# Fitting a nanobody to alkyl hydroperoxide reductase C

An aspartate sits between two threonines on a loop of alkyl hydroperoxide reductase C, a negative charge with several phenylalanines for neighbors. This patch of the peroxide-reducing enzyme is the site for our nanobody binder.

Target sequence: MSLLDKELIDFKLEAYHNNEFKTVTKKDVEGKWAVFFFYPADFTFVCPTELEDLAEKYDTIKEMGVEVFSVSTDTHFVHAAWHNESSAVGKVKFPMIGDPTAVLGKFFDVYNSESGLTGRGTYLINPEGKVVLYEVNADGVGRNSDELVRKIQAAQFVAKNGVVCPAKWKPGSDTLNPGLDLIGKI

Starting nanobody: DVQLVESGGGLVQPGGSLRLSCAASGDISNAYEMGWYRQAPGKQRELVATIISKDMIGYADSVKGRFTISRDNAKNTVYLQMNSLRPEDTAVYYCNARVIRSKYSAAGYWGQGTLVTVSS

Predicted structure:
């Protein structure tokens, strides 16, 4: 079942951010673009490489007007410990949400009840609170934040201008206007 | 594979005490976090207390100063000492453990829960 156009639920979860614990709710993303970046577990090997990659793109994503949250079923206390111990994770400047009861993990259909963990899912939420794109990878397949940035740029451009961004579209590339005059031209 | 079995729940008067135990079967020595959660009727499950592999312990604000989590690795058991109990502490209490299986694999486990009722 596709998650596209699914409306984000209300939630109240604790996060580690900027050497503090804070509560994150749906209100923190209302009217904004937001990314929820799920991973299986703290203290594993592949997850810090992905979080470091995302952290290196965070300033760019934030300048695009997009909030970023990482999510795992670890508590915010574990996130704080991991952030302090790992040089890669120590670069993270976005809130790290603890979802130990899988509120968000179940909503995004990325929680595996047999493992008690979430998978490698990335979800982009528009200002109307709806999922506009997502990616879910098998546990051994790391993600690429450069492609996330490209997808966000395309989604925002479509939302602003009412156009279609074709394959491999990047800012500055040609777009298509929807309409009957395209039939047979592409 | 790990199984978690909670015990020690029951009926207690306000102001009373209970000690919950969570016995683990299997290899719990790799647990980097063990914790207690609770779910009251009609409410979402919430964190009560957690203990991470070192000296880091966290408590929900509602239980600070009244509850104490501890861990006995020799017995593969985590405990929750609950003092000064209040009617609002009434809930099913669940044990949770998070384990590293390898550099690439982890798992989270839940117990089946033990009922605590605080009532005059």
């Amino acid at each position: 079942m596709s998650l596209l156009d699914k409306e984000l639920i209300d939630f109240k979860l604790e996060a580690y951010h900027n050497n503090e614990f804070k509560t994150v709710t749906k209100k923190d993303v209302e009217g904004k673009w937001a990314v929820f970046f799920f991973y299986p577990a703290d203290f594993t090997f592949v997850c810090p490489t992905e979080l470091e990659d995302l952290a290196e793109k965070y300033d760019t994503i934030k300048e695009m007007g997009v909030e970023v949250f990482s999510v795992s079923t670890d508590t915010h206390f574990v996130h704080a410990a991991w952030h302090n111990e790992s040089s890669a994770v120590g670069k993270v400047k976005f809130p790290m949400i603890g979802d130990p009861t899988a509120v968000l993990g179940k909503f995004f259909d990325v929680y595996n009840s047999e493992s008690g963990l979430t998978g490698r899912g990335t979800y982009l939420i528009n200002p109307e609170g709806k999922v506009v794109l997502y990616e879910v990878n098998a546990d051994g397949v790391g993600r690429n934040s450069d492609e996330l940035v490209r997808k966000i740029q395309a989604a925002q451009f479509v939302a602003k201008n009412g156009v279609v961004c074709p394959a491999k579209w990047k800012p500055g590339s040609d777009t298509l206007n929807p309409g009957l005059d395209l039939i047979g031209k592409i | 594979d790990v199984q978690l079995v909670e015990s020690g729940g029951g009926l207690v008067q306000p102001g009373g005490s209970l000690r919950l135990s969570c016995a683990a079967s299997g290899d719990i020595s790799n647990a980097y976090e063990m914790g207690w959660y609770r779910q009251a009727p009609g409410k979402q499950r919430e964190l009560v207390a957690t203990i991470i592999s070192k000296d880091m312990i966290g408590y929900a604000d509602s239980v600070k100063g009244r509850f104490t989590i501890s861990r006995d690795n020799a017995k593969n058991t985590v405990y929750l000492q609950m003092n000064s109990l209040r009617p609002e502490d009434t809930a099913v209490y669940y044990c949770n453990a998070r384990v590293i299986r390898s550099k690439y694999s982890a798992a989270g486990y839940w117990g089946q829960g033990t009922l605590v009722t605080v009532s005059s």

All structures and outcomes here come from computation, not measurement. Residues are numbered sequentially along each chain, without an antibody numbering scheme. Each step mutates the running best, initially the starting nanobody.

## Step 1: E33M

Problem: E33, in the binder's CDR1 loop, hydrogen-bonds to target T75 and rests against V78, but lies near the like charge of target D74. On a budget reserved for better predicted binding, does E33M qualify?

Solution: It doesn't; predicted binding drops sharply. The variant cannot be placed reliably on the target. Losing the hydrogen bond may outweigh any relief from repulsion.

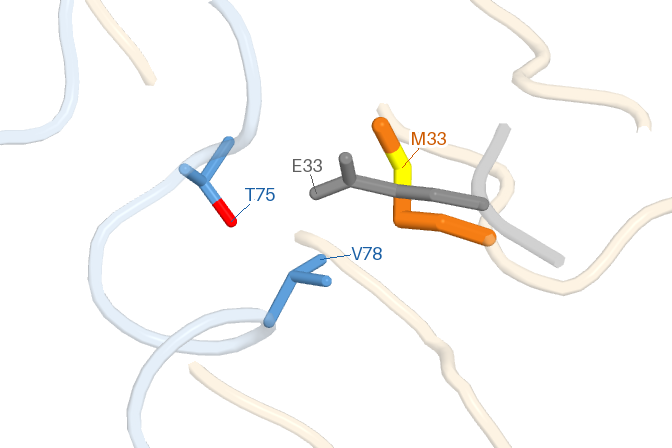
E33M with T75 and V78, showing the old side chain in gray, the new one in orange and target residues in blue. In every panel, a dashed line is a polar contact in that particular model; the discussion ignores those that don't recur across predictions.

## Step 2: T50K

Problem: T50, in CDR2, leans on target F77. What is the predicted effect of T50K on binding?

Solution: Negative, and strongly so. No dependable binding arrangement emerges. A long, charged side chain may fit poorly against that aromatic ring.

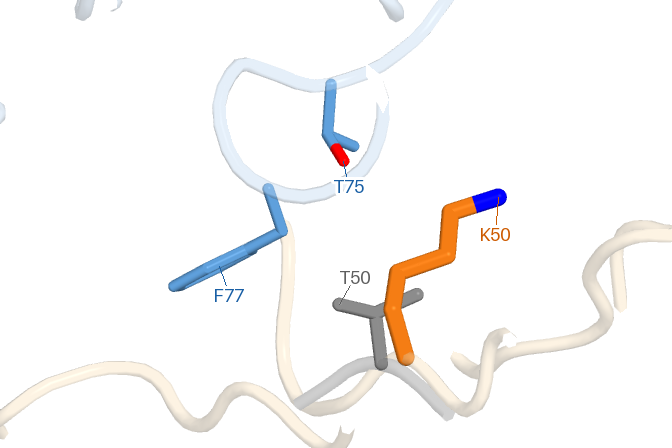
T50K beside target T75 and F77.

## Step 3: G58I+I100E+A107V

Problem: G58 in CDR2 grazes target F77. In CDR3, I100 lies against target F43, and A107 brushes target S115 and L117. Does G58I+I100E+A107V enhance predicted affinity over the running best?

Solution: No, it is greatly diminished, and the binder's placement is uncertain. A charge against hydrophobic F43 is a plausible culprit, but no mutation is isolated.

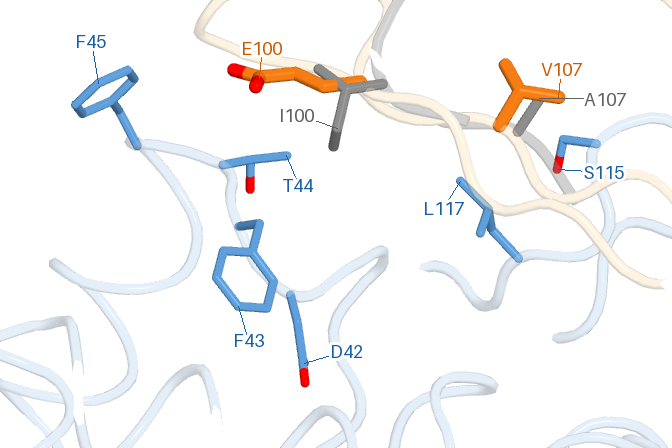
I100E and A107V with target F43, S115 and L117.

## Step 4: R98Y

Problem: R98, in CDR3, forms a salt bridge with target D74 and hydrogen-bonds to the side chain and backbone of target T73. Is R98Y worth a place in the budget?

Solution: It isn't; modelled binding falls steeply, leaving no trustworthy pose. Tyrosine has no positive charge to offer D74, which probably matters.

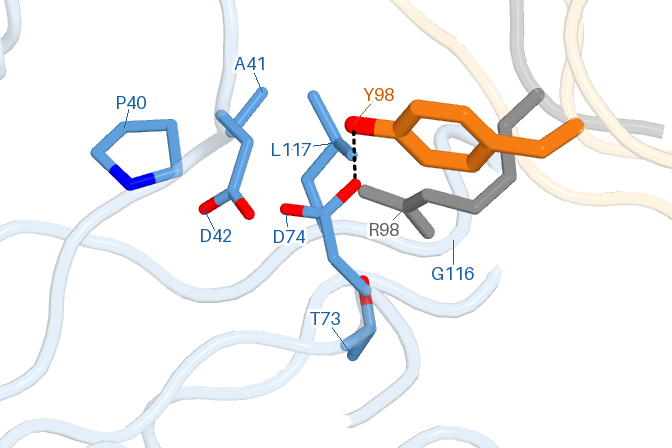
R98Y near target T73, D74 and L117.

## Step 5: E33Q+I52W+G58Y

Problem: Binder E33 hydrogen-bonds to target T75. In CDR2, I52 contacts target F77 and V78, while G58 skims F77. What does E33Q+I52W+G58Y do to predicted binding?

Solution: The effect is strongly negative, with no convincing complex. Two large rings might crowd F77, though their effect cannot be separated from E33Q.

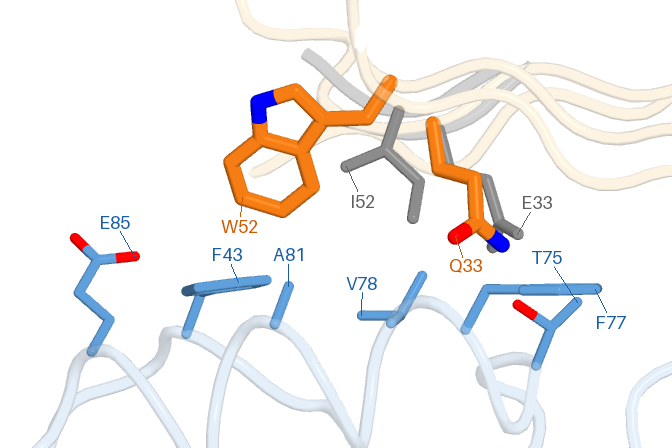
I52W and E33Q, overlaid on the earlier pose, with target T75, F77 and V78.

## Step 6: Y32G+G58E+Y104F

Problem: Y32 in CDR1 nestles against target F43 and V78 and hydrogen-bonds to D74. Binder G58 grazes target F77, and Y104 in CDR3 meets target F45. Does Y32G+G58E+Y104F enhance expected affinity?

Solution: No, it is much diminished, and no clear pose emerges. Removing the ring and hydroxyl of Y32 looks costly, but the other mutations may contribute.

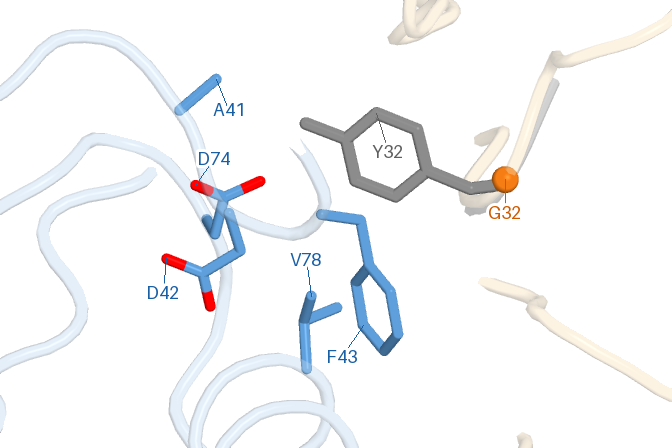
Y32G with target F43, D74 and V78.

## Step 7: E33H+G58V+Y104V

Problem: Binder E33 hydrogen-bonds to target T75, G58 just reaches target F77, and Y104 rests on target F45. Does E33H+G58V+Y104V qualify as an improvement?

Solution: It doesn't; predicted binding goes down, and the binder sits differently. H33 has no steady partner, V58 contacts target T75 and P100, and V104 only brushes target F43, T44 and F45. The new contacts apparently fail to replace the old.

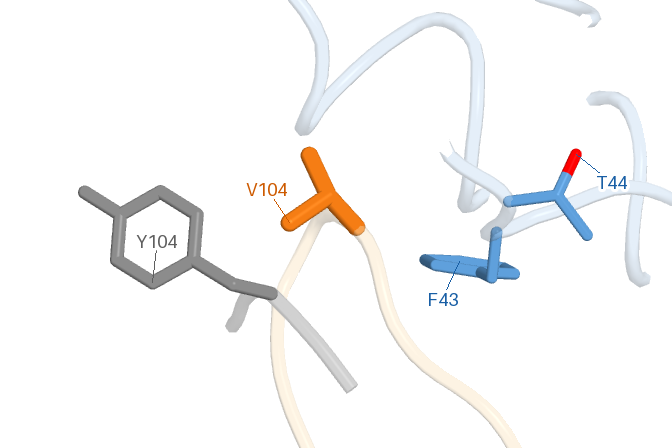
Y104V with target F43 and T44, the old binder overlaid on the new pose.

## Step 8: E33Y+A106L+G108Y

Problem: Binder E33 contacts target T75 and V78. In CDR3, A106 lightly touches target A41, T44 and L117, while G108 shares a backbone hydrogen bond with target S115. How does E33Y+A106L+G108Y affect computed binding?

Solution: Negatively, by a wide margin. The binder finds no reliable position. Every replacement is bulkier, so crowding is a possible cause.

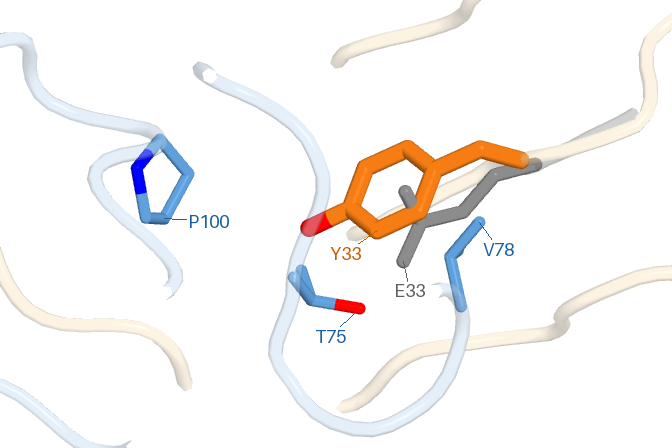
E33Y, overlaid on the earlier pose, with target T75, V78 and P100.

## Step 9: R98G+K103L+A106M

Problem: Within CDR3, R98 grips target T73 and D74, K103 hydrogen-bonds backbone to backbone with target F45, and A106 skims target A41, T44 and L117. Does R98G+K103L+A106M raise predicted affinity?

Solution: No, it is far lower, and the pose is uncertain. Losing the salt bridge could explain this, as with R98Y, although the mutations cannot be judged separately.

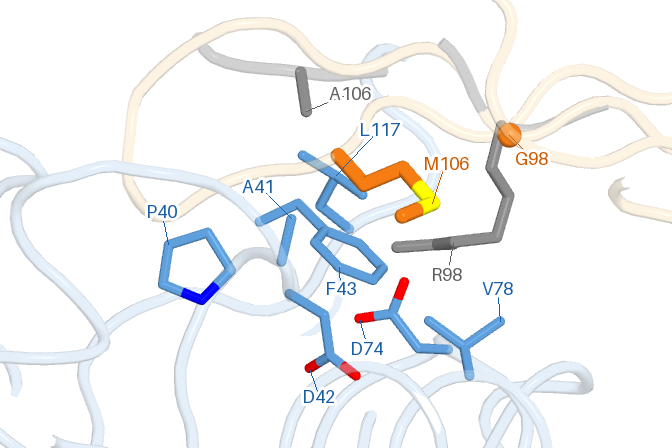
R98G and A106M, overlaid on the earlier pose, with target A41, D74 and L117.

## Step 10: I100L

Problem: Binder I100 presses against target F43. Does I100L earn a share of the budget?

Solution: It does; predicted binding goes up, and this becomes the running best. L100 still lies against F43, so the contacts alone don't explain the gain. Leucine branches farther from the backbone and may fit the ring more comfortably.

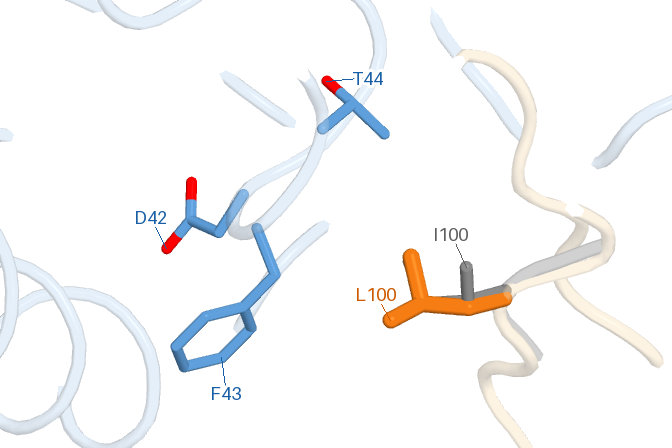
I100L with target D42, F43 and T44.

## Step 11: R98Q

Problem: Binder R98 hydrogen-bonds to target T73 and pairs its charge with D74. What is the predicted effect of R98Q on binding?

Solution: Strongly negative. Q98 makes only glancing contact with target T73, D74, G116 and L117. Glutamine is polar but shorter and neutral, suggesting that this position needs reach and positive charge.

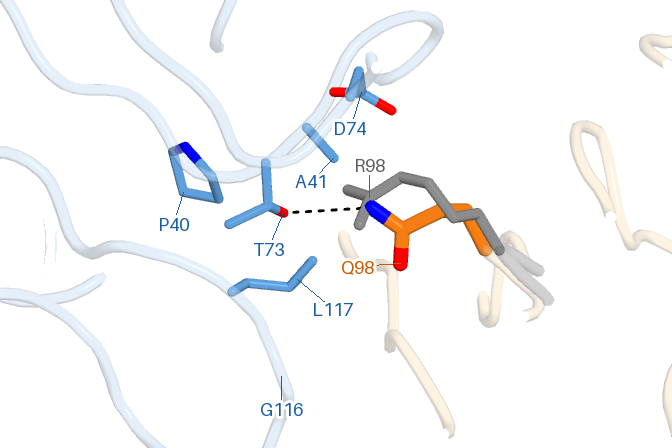
R98Q with target T73, D74, G116 and L117.

## Step 12: E33Y+T50Y+A106M

Problem: Binder E33 meets target T75 and V78, T50 contacts target F77, and A106 grazes target A41, T44 and L117. Does E33Y+T50Y+A106M enhance modelled affinity?

Solution: No, it is greatly diminished, with no dependable structure for the complex. Added bulk or loss of the T75 hydrogen bond could be responsible.

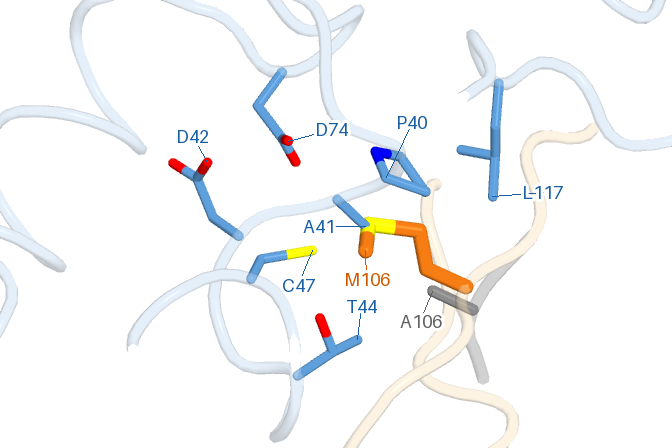
A106M, overlaid on the earlier pose, with target A41, T44 and L117.

## Step 13: R98K+A107R+G108A

Problem: Binder R98 engages target T73 and D74, A107 brushes target S115 and L117, and G108 hydrogen-bonds to the S115 backbone. Does R98K+A107R+G108A make the cut?

Solution: It does; predicted binding rises, and these mutations join I100L in the running best. K98 keeps the D74 salt bridge and the bond to the T73 backbone, loses the bond to its side chain, and gains contact with L117. R107 hydrogen-bonds to the backbone of target E114 and lies along S115. A108 retains its backbone bond and adds contact with target G116. Fuller engagement of this target loop probably helps, but no single mutation can take the credit.

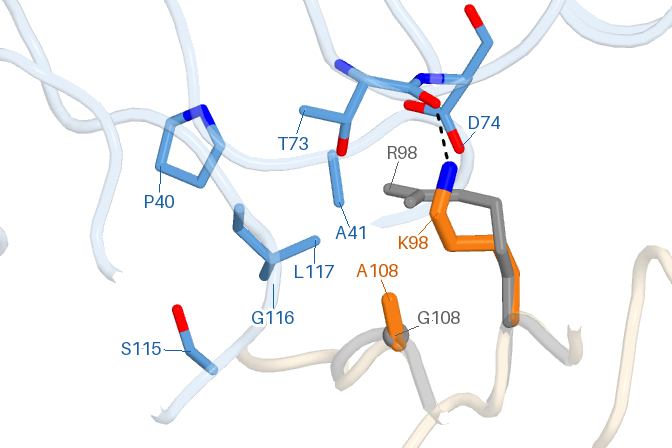
R98K and G108A with target T73, D74, S115, G116 and L117.

## Step 14: E33D+K54R+G58T

Problem: Binder E33 hydrogen-bonds to target T75 and touches V78. In CDR2, K54 has no steady target contact and G58 skims target F77. What is the expected effect of E33D+K54R+G58T on binding?

Solution: Negative, and heavily so. D33 keeps V78 but loses T75, and R54 remains unengaged. T58 settles against F77 and binder Y104 gains target V46, but binder T50 loses F77 and framework Y37 loses target T101. Aspartate may be too short for T75, though the other mutations could share the blame.

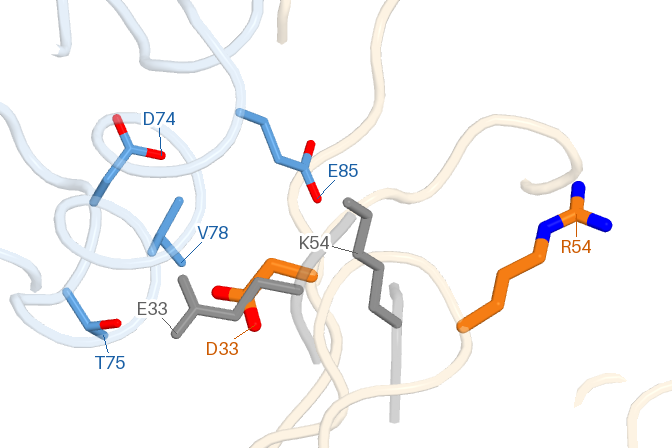
E33D and K54R with target D74, T75, V78 and E85.

## Step 15: K103E

Problem: Binder K103 rests against target F45, and their backbones share a hydrogen bond. Does K103E enhance predicted affinity?

Solution: No, it is comparable, so the running best keeps K103. E103 loses the packing but preserves the hydrogen bond. A backbone interaction needs no particular side chain, which may explain why reversing the charge matters little.

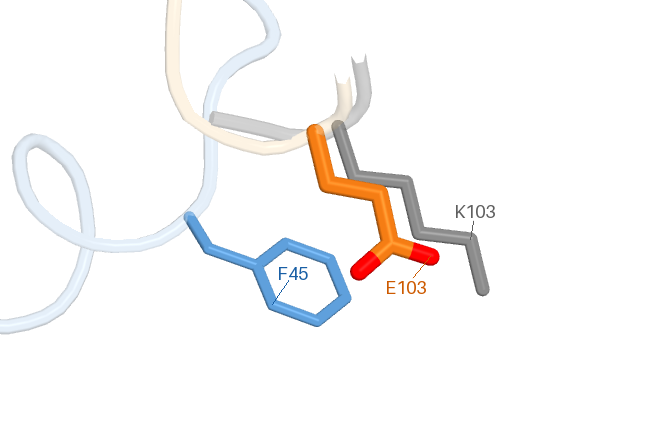
K103E beside target F45.

## Step 16: Y32W

Problem: Binder Y32 sits against target F43 and V78 and hydrogen-bonds to D74. Does Y32W qualify for the budget?

Solution: It doesn't; predicted binding plunges. W32 keeps those interactions and even adds target A41. However, binder K98 now merely touches D74, without its salt bridge. The larger ring may disturb that charge pair.

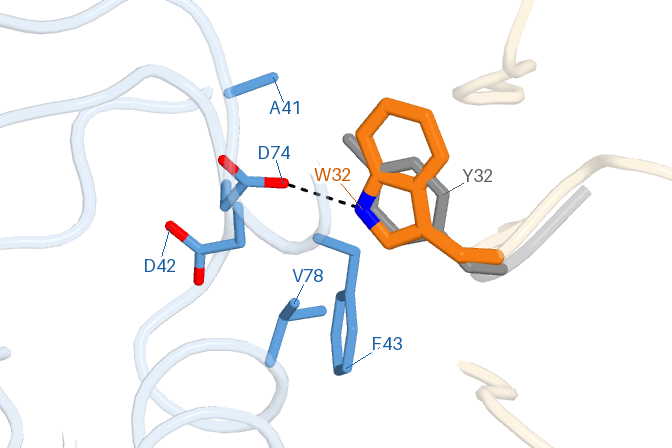
Y32W with target A41, F43, D74 and V78.

## Step 17: Y59F

Problem: Y59, in CDR2, makes faint contact with target F77. What is the predicted effect of Y59F on binding?

Solution: Neutral, and the running best stays. F59 touches F77 just as lightly, suggesting that the hydroxyl contributes little.

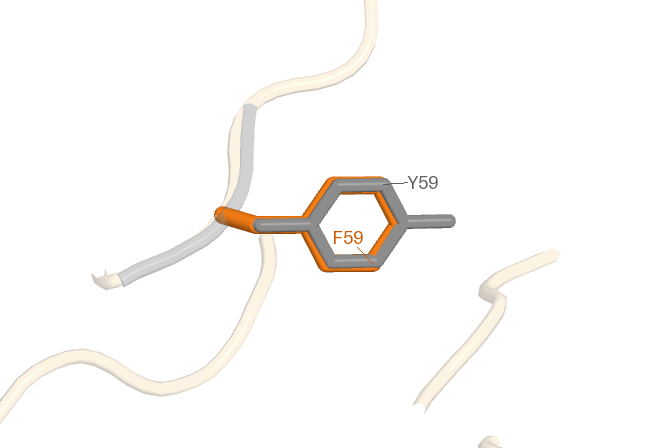
Y59F, with no target residue close enough to be drawn.

## What this target wants

The best design overall is R98K+I100L+A107R+G108A. It is predicted to bind better than the start, with a confidently modelled interface.

Final nanobody: DVQLVESGGGLVQPGGSLRLSCAASGDISNAYEMGWYRQAPGKQRELVATIISKDMIGYADSVKGRFTISRDNAKNTVYLQMNSLRPEDTAVYYCNAKVLRSKYSARAYWGQGTLVTVSS

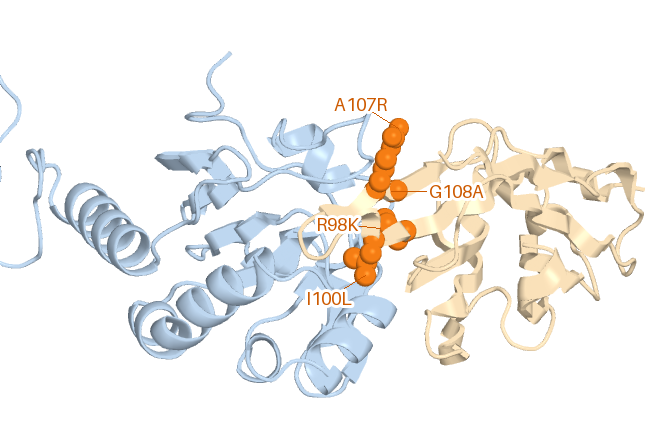
The final complex, with the target in pale blue, the binder in pale orange and mutated side chains as orange spheres.

The predictions favor a long, positive side chain at binder position 98, paired with target D74. Nearby, they prefer tyrosine at 32, against target F43 and V78, and glutamate at 33, hydrogen-bonded to target T75 despite the neighboring negative charge.

The target's phenylalanines appear to suit uncharged packing partners: binder L100 for F43, Y104 for F45, and L47, T50 and I52 for F77. Framework Y37 and R45 extend the interface to target T101. Binder R107 and A108, favored in combination with K98, engage the target loop from E114 to G116. Binder position 103 bonds through its backbone and tolerates either charge.

The predictions argue against neutralizing binder position 98, replacing E33, enlarging Y32 or putting lysine at 50. Bulkier residues at 58 and 106 appear only in losing combinations, so their individual effects remain unknown. Above all, the models favor adding contacts while keeping the salt bridge to target D74 intact.